Target, small ribosomal subunit protein bS6 from Planctomycetota: MAATVYEGMFILDSNHYARNPSGVSGKIEKMIQDRGGEILASRLWVEQKLAYPIEDHKKGTYWLTYFRMTGEQLKPLNRDCQLNEDVLRQLILKVDQRLVDTLVSHALGESTSTEEPAAEEGAEAAPAAVATEG

Starting design, a 93-residue minibinder: GRRVRVRAVSADGRRSVEARLFIEDDGRLEVESVTYAGRTYTPSDELRVYEVNQPEASAVNIFLNGRPLIQIIVLKQLPDPDEPFALVRFLPN

Backbone model:
Amino acid sequence: MAATVYEGMFILDSNHYARNPSGVSGKIEKMIQDRGGEILASRLWVEQKLAYPIEDHKKGTYWLTYFRMTGEQLKPLNRDCQLNEDVLRQLILKVDQRLVDTLVSHALGESTSTEEPAAEEGAEAAPAAVATEG
Amino acid sequence: GRRVRVRAVSADGRRSVEARLFIEDDGRLEVESVTYAGRTYTPSDELRVYEVNQPEASAVNIFLNGRPLIQIIVLKQLPDPDEPFALVRFLPN
Repeated sequence: MAATVYEGMFILDSNHYARNPSGVSGKIEKMIQDRGGEILASRLWVEQKLAYPIEDHKKGTYWLTYFRMTGEQLKPLNRDCQLNEDVLRQLILKVDQRLVDTLVSHALGESTSTEEPAAEEGAEAAPAAVATEG
Repeated sequence: GRRVRVRAVSADGRRSVEARLFIEDDGRLEVESVTYAGRTYTPSDELRVYEVNQPEASAVNIFLNGRPLIQIIVLKQLPDPDEPFALVRFLPN
């Protein structure tokens, strides 16, 4: 019965998001809340090229959430996401309790440093190159 | 299992990370090393690694000297399993 914090990353249809950003994100938040989830942070993370096209989409909008929910609700939540036409893919990852405050604060745009305005490099997706080494 | 290199540069170009990972046959990620700011670290008190292994993706959250540095998510179940895909995110500190 213990609730755990999850990081939910939702790859959204960029056209649906552009037409109604708050409606798309609001439905994601509602799906979580309808399953008893408590939203700790919810924000746009990035638009990024997809590793492979999903339904002819070459770019996706990534929506980042942190939420508290019991583990038994994850399977129903995943099914809700699969039925939501705005969501191309969801990734829900358990967050180590030691990291919760740090990750949630950063998703909310908070900085633990009050002296530096250069904390913007944190919330962005970075270009990545992956190479297999045999 | 296989070894992969993941390289990331922040949008402003000020941070650059290279991570060498080992992906086990069950999909679990092991961080072999992280190169940042001209130094190479292995998992230690200086470089702490927090991992997640789930059917859709494996992830590591990497902290350097107690501060968050980078999250690497390796997607699973791709159409071409010979081309791994990593989503990389610099963590704010």

The site spans a sheet on the target, where hydrophobic M9, W45, L91 and L93 lie among charged E7 and R89. The target also presents a helix carrying L99, T102, L103 and H106, a loop carrying A51 and Y52, and a tail whose A129 to E133 segment pairs with the binder's first strand. All structures and outcomes here are computed, and none has been measured experimentally.

## Trial 1

R7->Q + P68->V replaces an arginine whose backbone hydrogen-bonds to target A129 and a proline resting on target T102. For this pair, predicted binding goes down, and the starting design remains the running best. The variant cannot be placed reliably. Glutamine can make the same backbone bond as arginine, so that contact alone does not explain the loss.

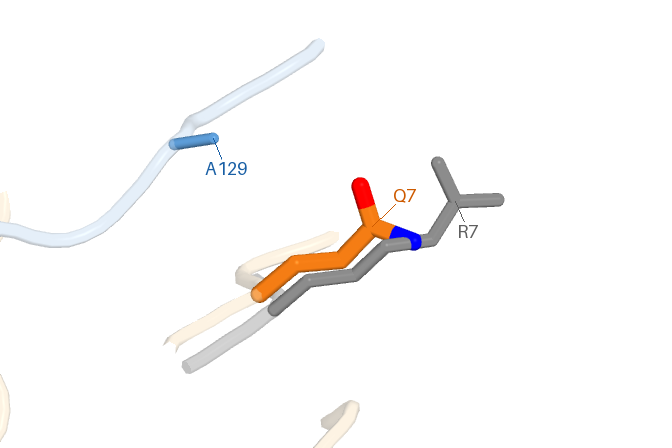
R7->Q beside target A129, with the old side chain in gray, the new one in orange and the target in blue. These views use one predicted model apiece and draw its polar contacts as dashes; the text counts only contacts that most of the models share.

## Trial 2

R5->M + Y50->Q + Q54->L alters three binder residues. R5 pairs with the backbone of target A131 and forms a salt bridge to target E133, while Y50 lies against target R98 and L99. Binder Q54 touches target L93 and hydrogen-bonds to the backbone of target I92 and K94. Predicted affinity turns out lower, with no dependable binding arrangement. Lost polar bonds and lost aromatic packing could each contribute.

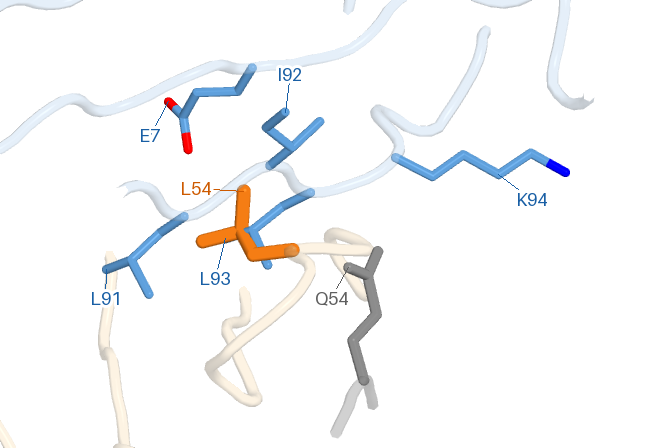
Q54->L laid onto the earlier pose, with target E7 and L91 to K94.

## Trial 3

S10->K + N61->M + F63->G changes a serine that grazes target E124 and two strand 6 residues that contact target L99. Following these substitutions, modelled binding is reduced. The pose is uncertain, but glycine plausibly both uncovers the target helix and loosens the binder's strand.

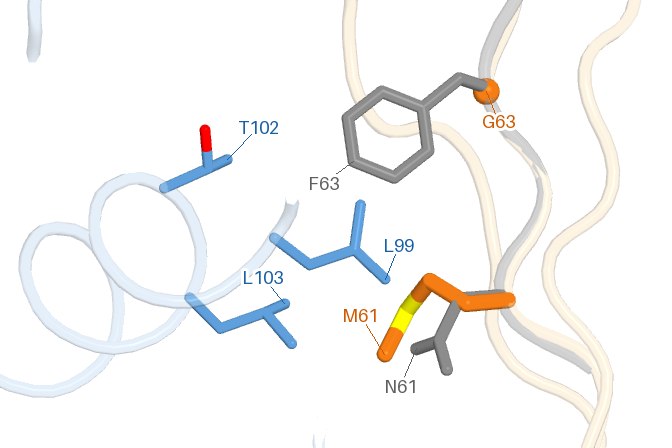
N61->M + F63->G laid onto the earlier pose, with target L99, T102 and L103.

## Trial 4

Q71->R + L78->H replaces a glutamine hydrogen-bonded to target E7 and a loop leucine against target Y52. Predicted binding stays about level, and the starting design is retained. Binder R71 forms a salt bridge with target E7, and binder H78 keeps the tyrosine contact. The added charge may offer little because binder R89 already pairs with that glutamate.

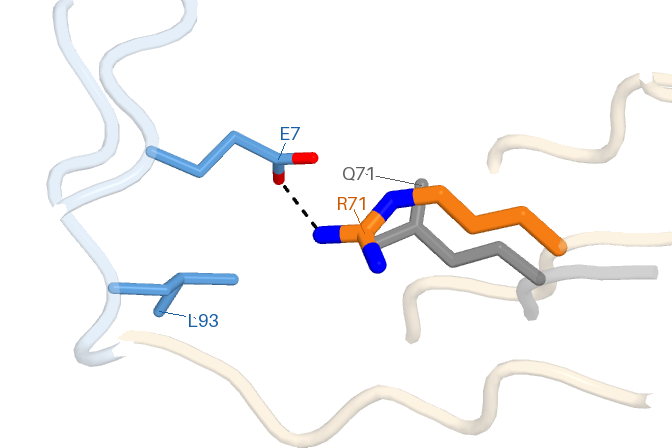
Q71->R with target E7 and L93.

## Trial 5

Q54->I alone exchanges the strand 5 glutamine that bonds to the backbone of target I92 and K94 and touches target L93. Computed affinity turns out lower, and no reliable pose emerges. Isoleucine has no side-chain amide for hydrogen bonding, and its shorter, branched shape probably cannot compensate through packing.

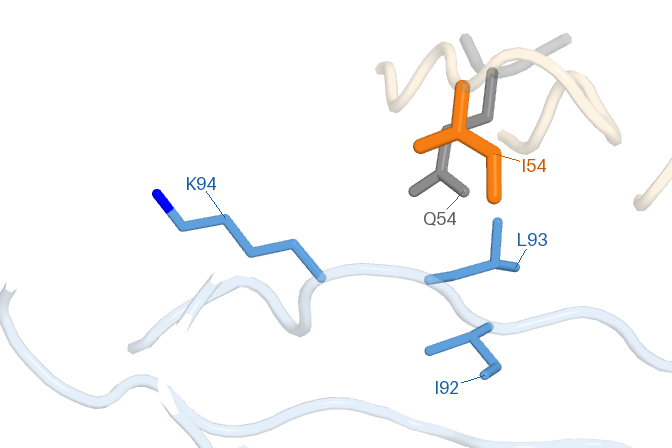
Q54->I with target I92, L93 and K94.

## Trial 6

N61->Y enlarges a strand 6 residue that touches target L99. Following this substitution, predicted binding is enhanced, and the variant becomes the running best. Binder Y61 keeps that contact, reaches target L103 and hydrogen-bonds to target E7. Tyrosine seems suited to this boundary, offering a ring to the helix leucines and a hydroxyl to the sheet's glutamate. Binder A57 and I73 also gain contact with target L91, while binder A11 leaves target E124.

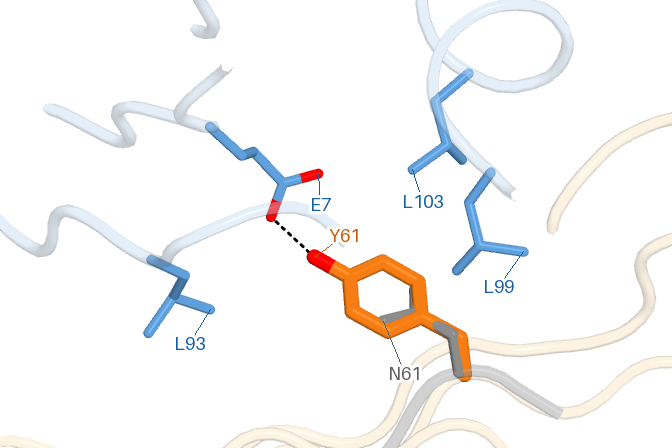
N61->Y with target E7, L93, L99 and L103.

## Trial 7

P79->W replaces a loop proline that only brushes target R89 in the running best. With this change, expected binding goes down. The tryptophan finds no stable partner, although binder V6 and P81 gain contacts with the target's tail. Proline's rigidity may help shape the loop, a role a large unpartnered ring would not fill.

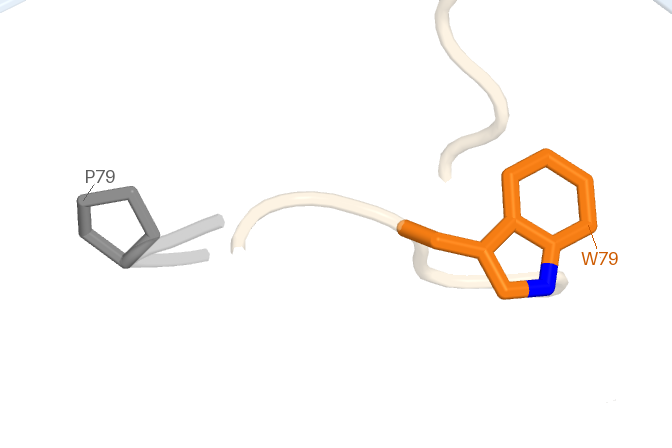
P79->W, with the old binder laid onto the new pose and no target residue near enough to draw.

## Trial 8

R3->K + Q54->F + L91->I changes an arginine paired with the backbone of target E133, the glutamine bonded to target I92 and K94, and a leucine without a lasting target contact. Predicted affinity turns out far lower, and the binder has no well-defined placement. A rigid ring may fit poorly at position 54, though its effect is not isolated.

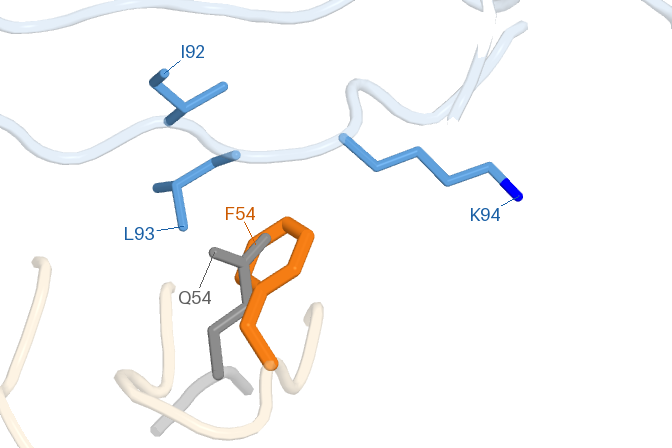
Q54->F with target I92, L93 and K94.

## Trial 9

Q54->S + F85->E + L87->H alters the same glutamine, a phenylalanine against target A51 and a leucine lightly touching target M9 and Y62. Following these substitutions, modelled binding is greatly reduced, with no trustworthy pose. Serine may be too short to reach the target backbone, and the other changes bring polar groups to largely hydrophobic surfaces.

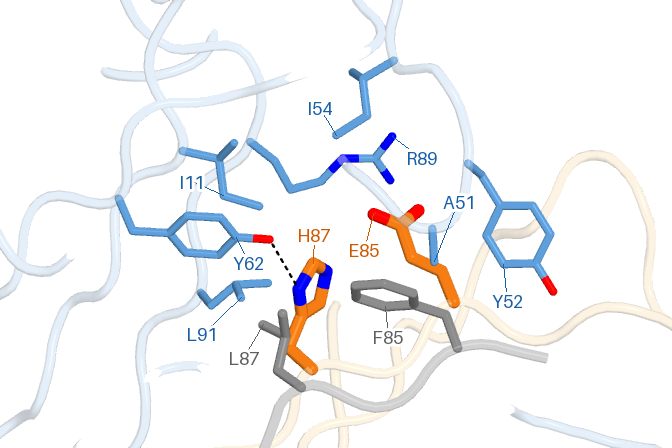
F85->E + L87->H with target residues including A51, Y52 and Y62.

## Trial 10

R15->A + A57->Y replaces an arginine that skims target E124 and an alanine against target L91. Here predicted binding goes down sharply, and the N61->Y design remains the running best. The new contacts cannot be assigned, but tyrosine may be too bulky where a methyl group already meets the target sheet.

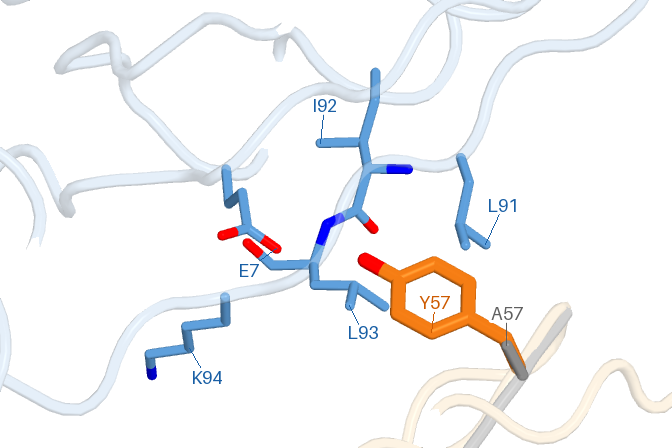
A57->Y laid onto the earlier pose, with target E7 and L91 to K94.

## Trial 11

Y61->N + L75->D reverts the tyrosine contacting target E7, L99 and L103 and replaces a leucine in marginal contact with target L91. Computed affinity turns out higher, and both substitutions enter the running best.

Binder N61 retains only target L99, whereas binder D75 forms a salt bridge to target R89 and lies against target L91. Elsewhere, the backbone of binder L91 gains a hydrogen bond to target H106, and binder A57 and I73 lose contact with target L91. Since tyrosine outperforms asparagine in trial 6, the new charge pair probably outweighs a cost at position 61.

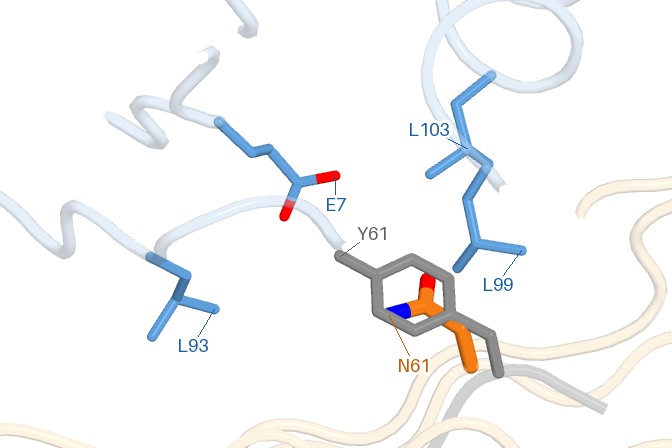
Y61->N with target E7, L93, L99 and L103.

## Trial 12

E56->D + E83->F + F90->W acts on peripheral binder residues. E56 has no persistent partner, E83 grazes target A51, Y52 and V130, and F90 grazes target W45, E124 and A126. Following these substitutions, predicted binding is enhanced, and all three are carried forward. Binder F83 settles against target V130, while the aspartate stays free and the tryptophan makes only glancing contacts. Hydrophobic packing on the tail is a plausible cause, but no substitution is tested alone.

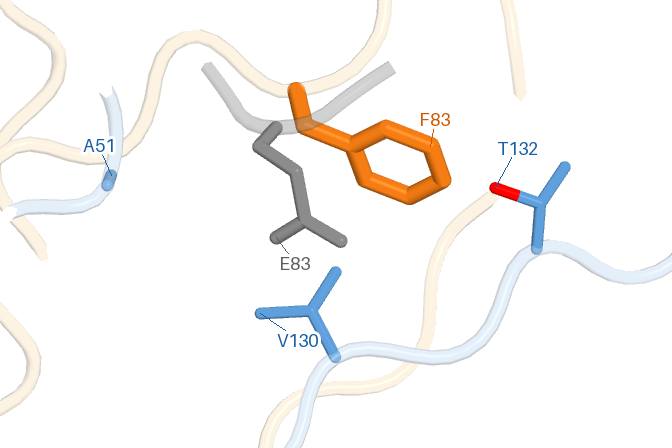
E83->F with target A51, V130 and T132.

## Trial 13

A59->G + A86->K + L91->I replaces an alanine brushing target L93, an alanine whose backbone bonds to target Y62, and a leucine against target W45 and H106. For this set, modelled binding goes down. The glycine makes no steady contact, binder K86 sits near target R89, and binder I91 keeps its packing but lacks the leucine's backbone bond to target H106. Repulsion between positive charges and lost hydrogen bonds may both matter.

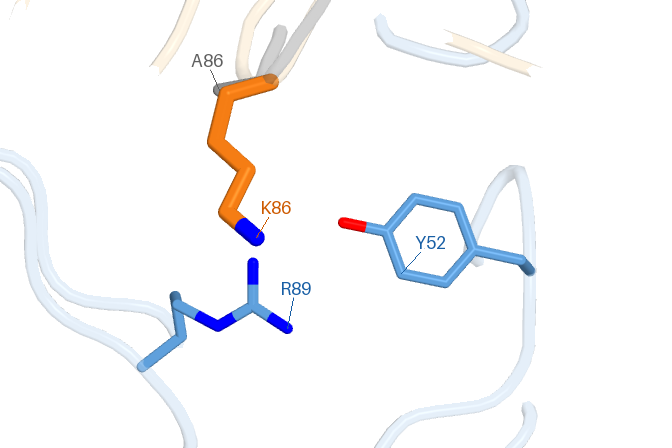
A86->K with target Y52 and R89, the old binder laid onto the new pose.

## Trial 14

N61->Y + R67->D changes the asparagine touching target L99 and an arginine with no regular target partner. Predicted affinity turns out higher, and the pair joins the running best. Binder Y61 again hydrogen-bonds to target E7 and covers target L99 and L103, now with binder D75 present. Binder D67 makes no lasting contact, which, together with trial 6, points to the tyrosine as the likely contributor.

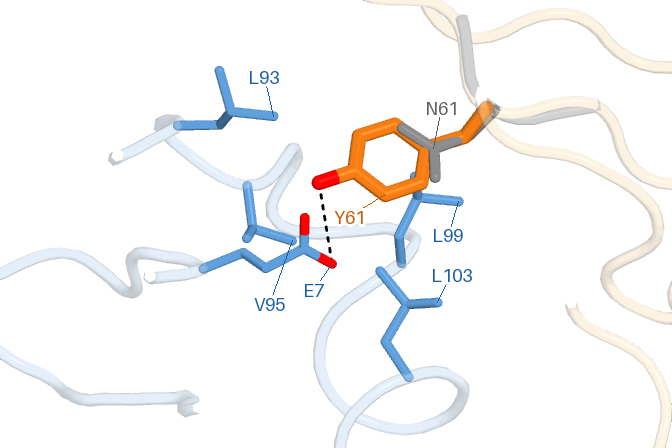
N61->Y with target E7, L93, V95, L99 and L103.

## Trial 15

D75->Q + F83->W replaces the aspartate engaging target R89 and L91 and a phenylalanine now resting on target A51. Following these substitutions, expected binding is reduced. The pose shifts, binder Q75 keeps target L91 without the salt bridge, and binder W83 meets target I11 and R89. Either the missing charge or the relocated ring could be responsible.

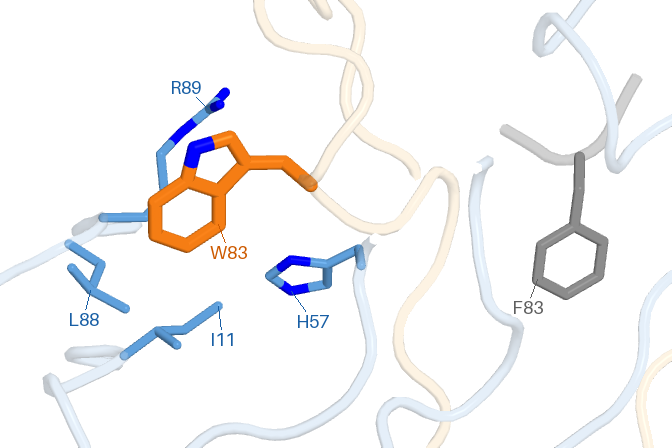
F83->W with target I11, H57, L88 and R89, the old binder laid onto the new pose.

## Trial 16

Q54->M exchanges the glutamine that still touches target L93 and bonds to the backbone of target I92 and K94. With methionine, predicted binding goes up, giving a new running best. The hydrogen bonds disappear, but binder M54 lies against target Y6, L93 and K94. Binder V52, A57 and A59 gain contacts with target K94, L91 and L93, respectively, while binder L87 leaves target W45.

Methionine and glutamine are both long, flexible and unbranched near the backbone, unlike the leucine, isoleucine, phenylalanine and serine of earlier trials, which each lack reach or flexibility. Shape may therefore matter more than polarity here, although of those four only isoleucine is tested alone.

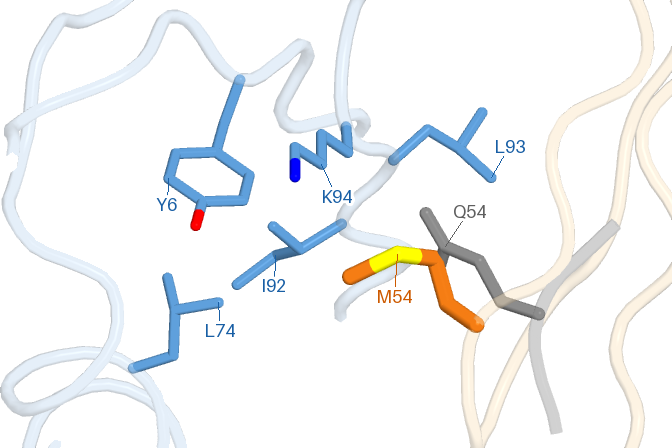
Q54->M with target Y6, L74, I92, L93 and K94.

## Trial 17

Q71->K + N93->Y replaces the glutamine bonded to target E7 and the terminal asparagine that brushes target H106. Computed affinity turns out far lower. Binder K71 forms a salt bridge with target E7, and binder Y93 contacts target W45, H106 and E110. However, the pose shifts: binder R89 loses target E7 and M9, binder F83 loses target V130, and binder R48 approaches the like-charged target R98. The new contacts appear to displace more useful ones.

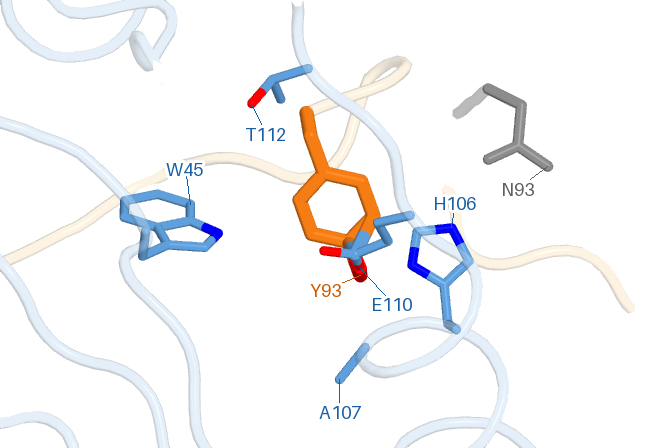
N93->Y with target W45, H106, A107, E110 and T112, the old binder laid onto the new pose.

## Trial 18

F63->Q + D75->L changes a phenylalanine against target L99 and T102 and the aspartate engaging target R89 and L91. Following these substitutions, predicted binding is greatly reduced, and neither is kept. No credible pose is obtained. Removing aromatic cover from the helix together with the salt bridge probably weakens separate anchors at once.

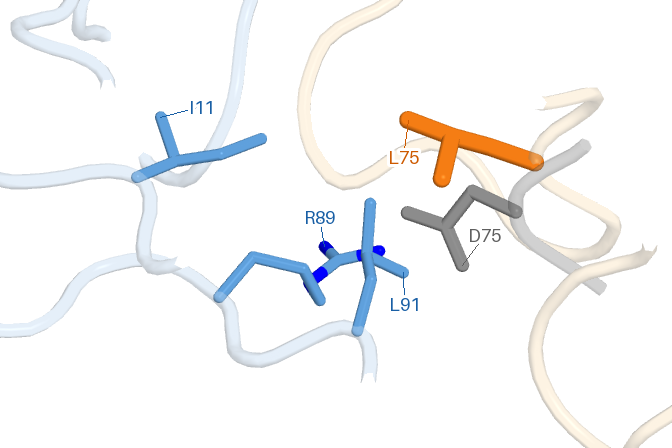
D75->L laid onto the earlier pose, with target I11, R89 and L91.

## Overall best design

The trial 16 design ranks highest, with predicted binding far better than that of the start. It carries Q54->M + E56->D + N61->Y + R67->D + L75->D + E83->F + F90->W.

Its sequence is: GRRVRVRAVSADGRRSVEARLFIEDDGRLEVESVTYAGRTYTPSDELRVYEVNMPDASAVYIFLNGDPLIQIIVDKQLPDPDFPFALVRWLPN

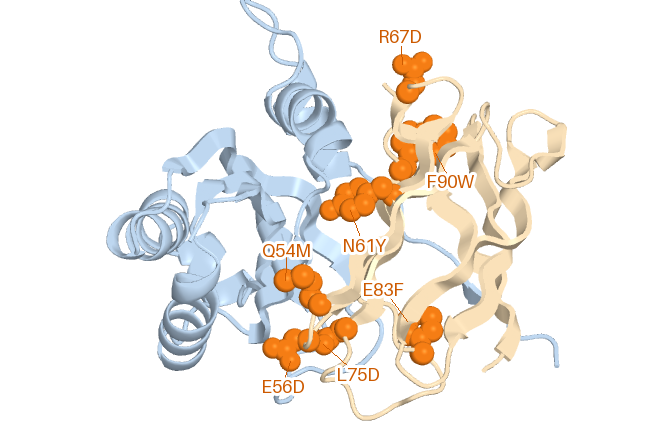
The final complex, with the target in pale blue, the binder in pale orange and side chains that differ from the start as orange spheres.

## What the predictions favor

The predictions favor hydrophobic cover over the target's sheet and helix, with matched partners for the charges among them. On the sheet, this means flexible methionine at binder position 54, aspartate at 75 facing target R89, and probably small alanines at 57 and 59. On the helix, it means aromatic residues at binder positions 50, 61 and 63, with tyrosine at 61 also reaching target E7. Binder Q71 and R89 supply further bonds to that glutamate. The target's tail is held by backbone pairing with binder R5 and R7 and by phenylalanines at binder positions 83 and 85 against target V130.

The predictions disfavor isoleucine at binder position 54 and tryptophan in place of proline at 79. Combined substitutions suggest, less firmly, avoiding short or rigid residues at 54, bulk at 57, loss of the ring at 63 or the charge at 75, and positive charge near target R89. Variants adding a positive charge at binder position 71 show no predicted benefit, so glutamine remains the preferred residue there.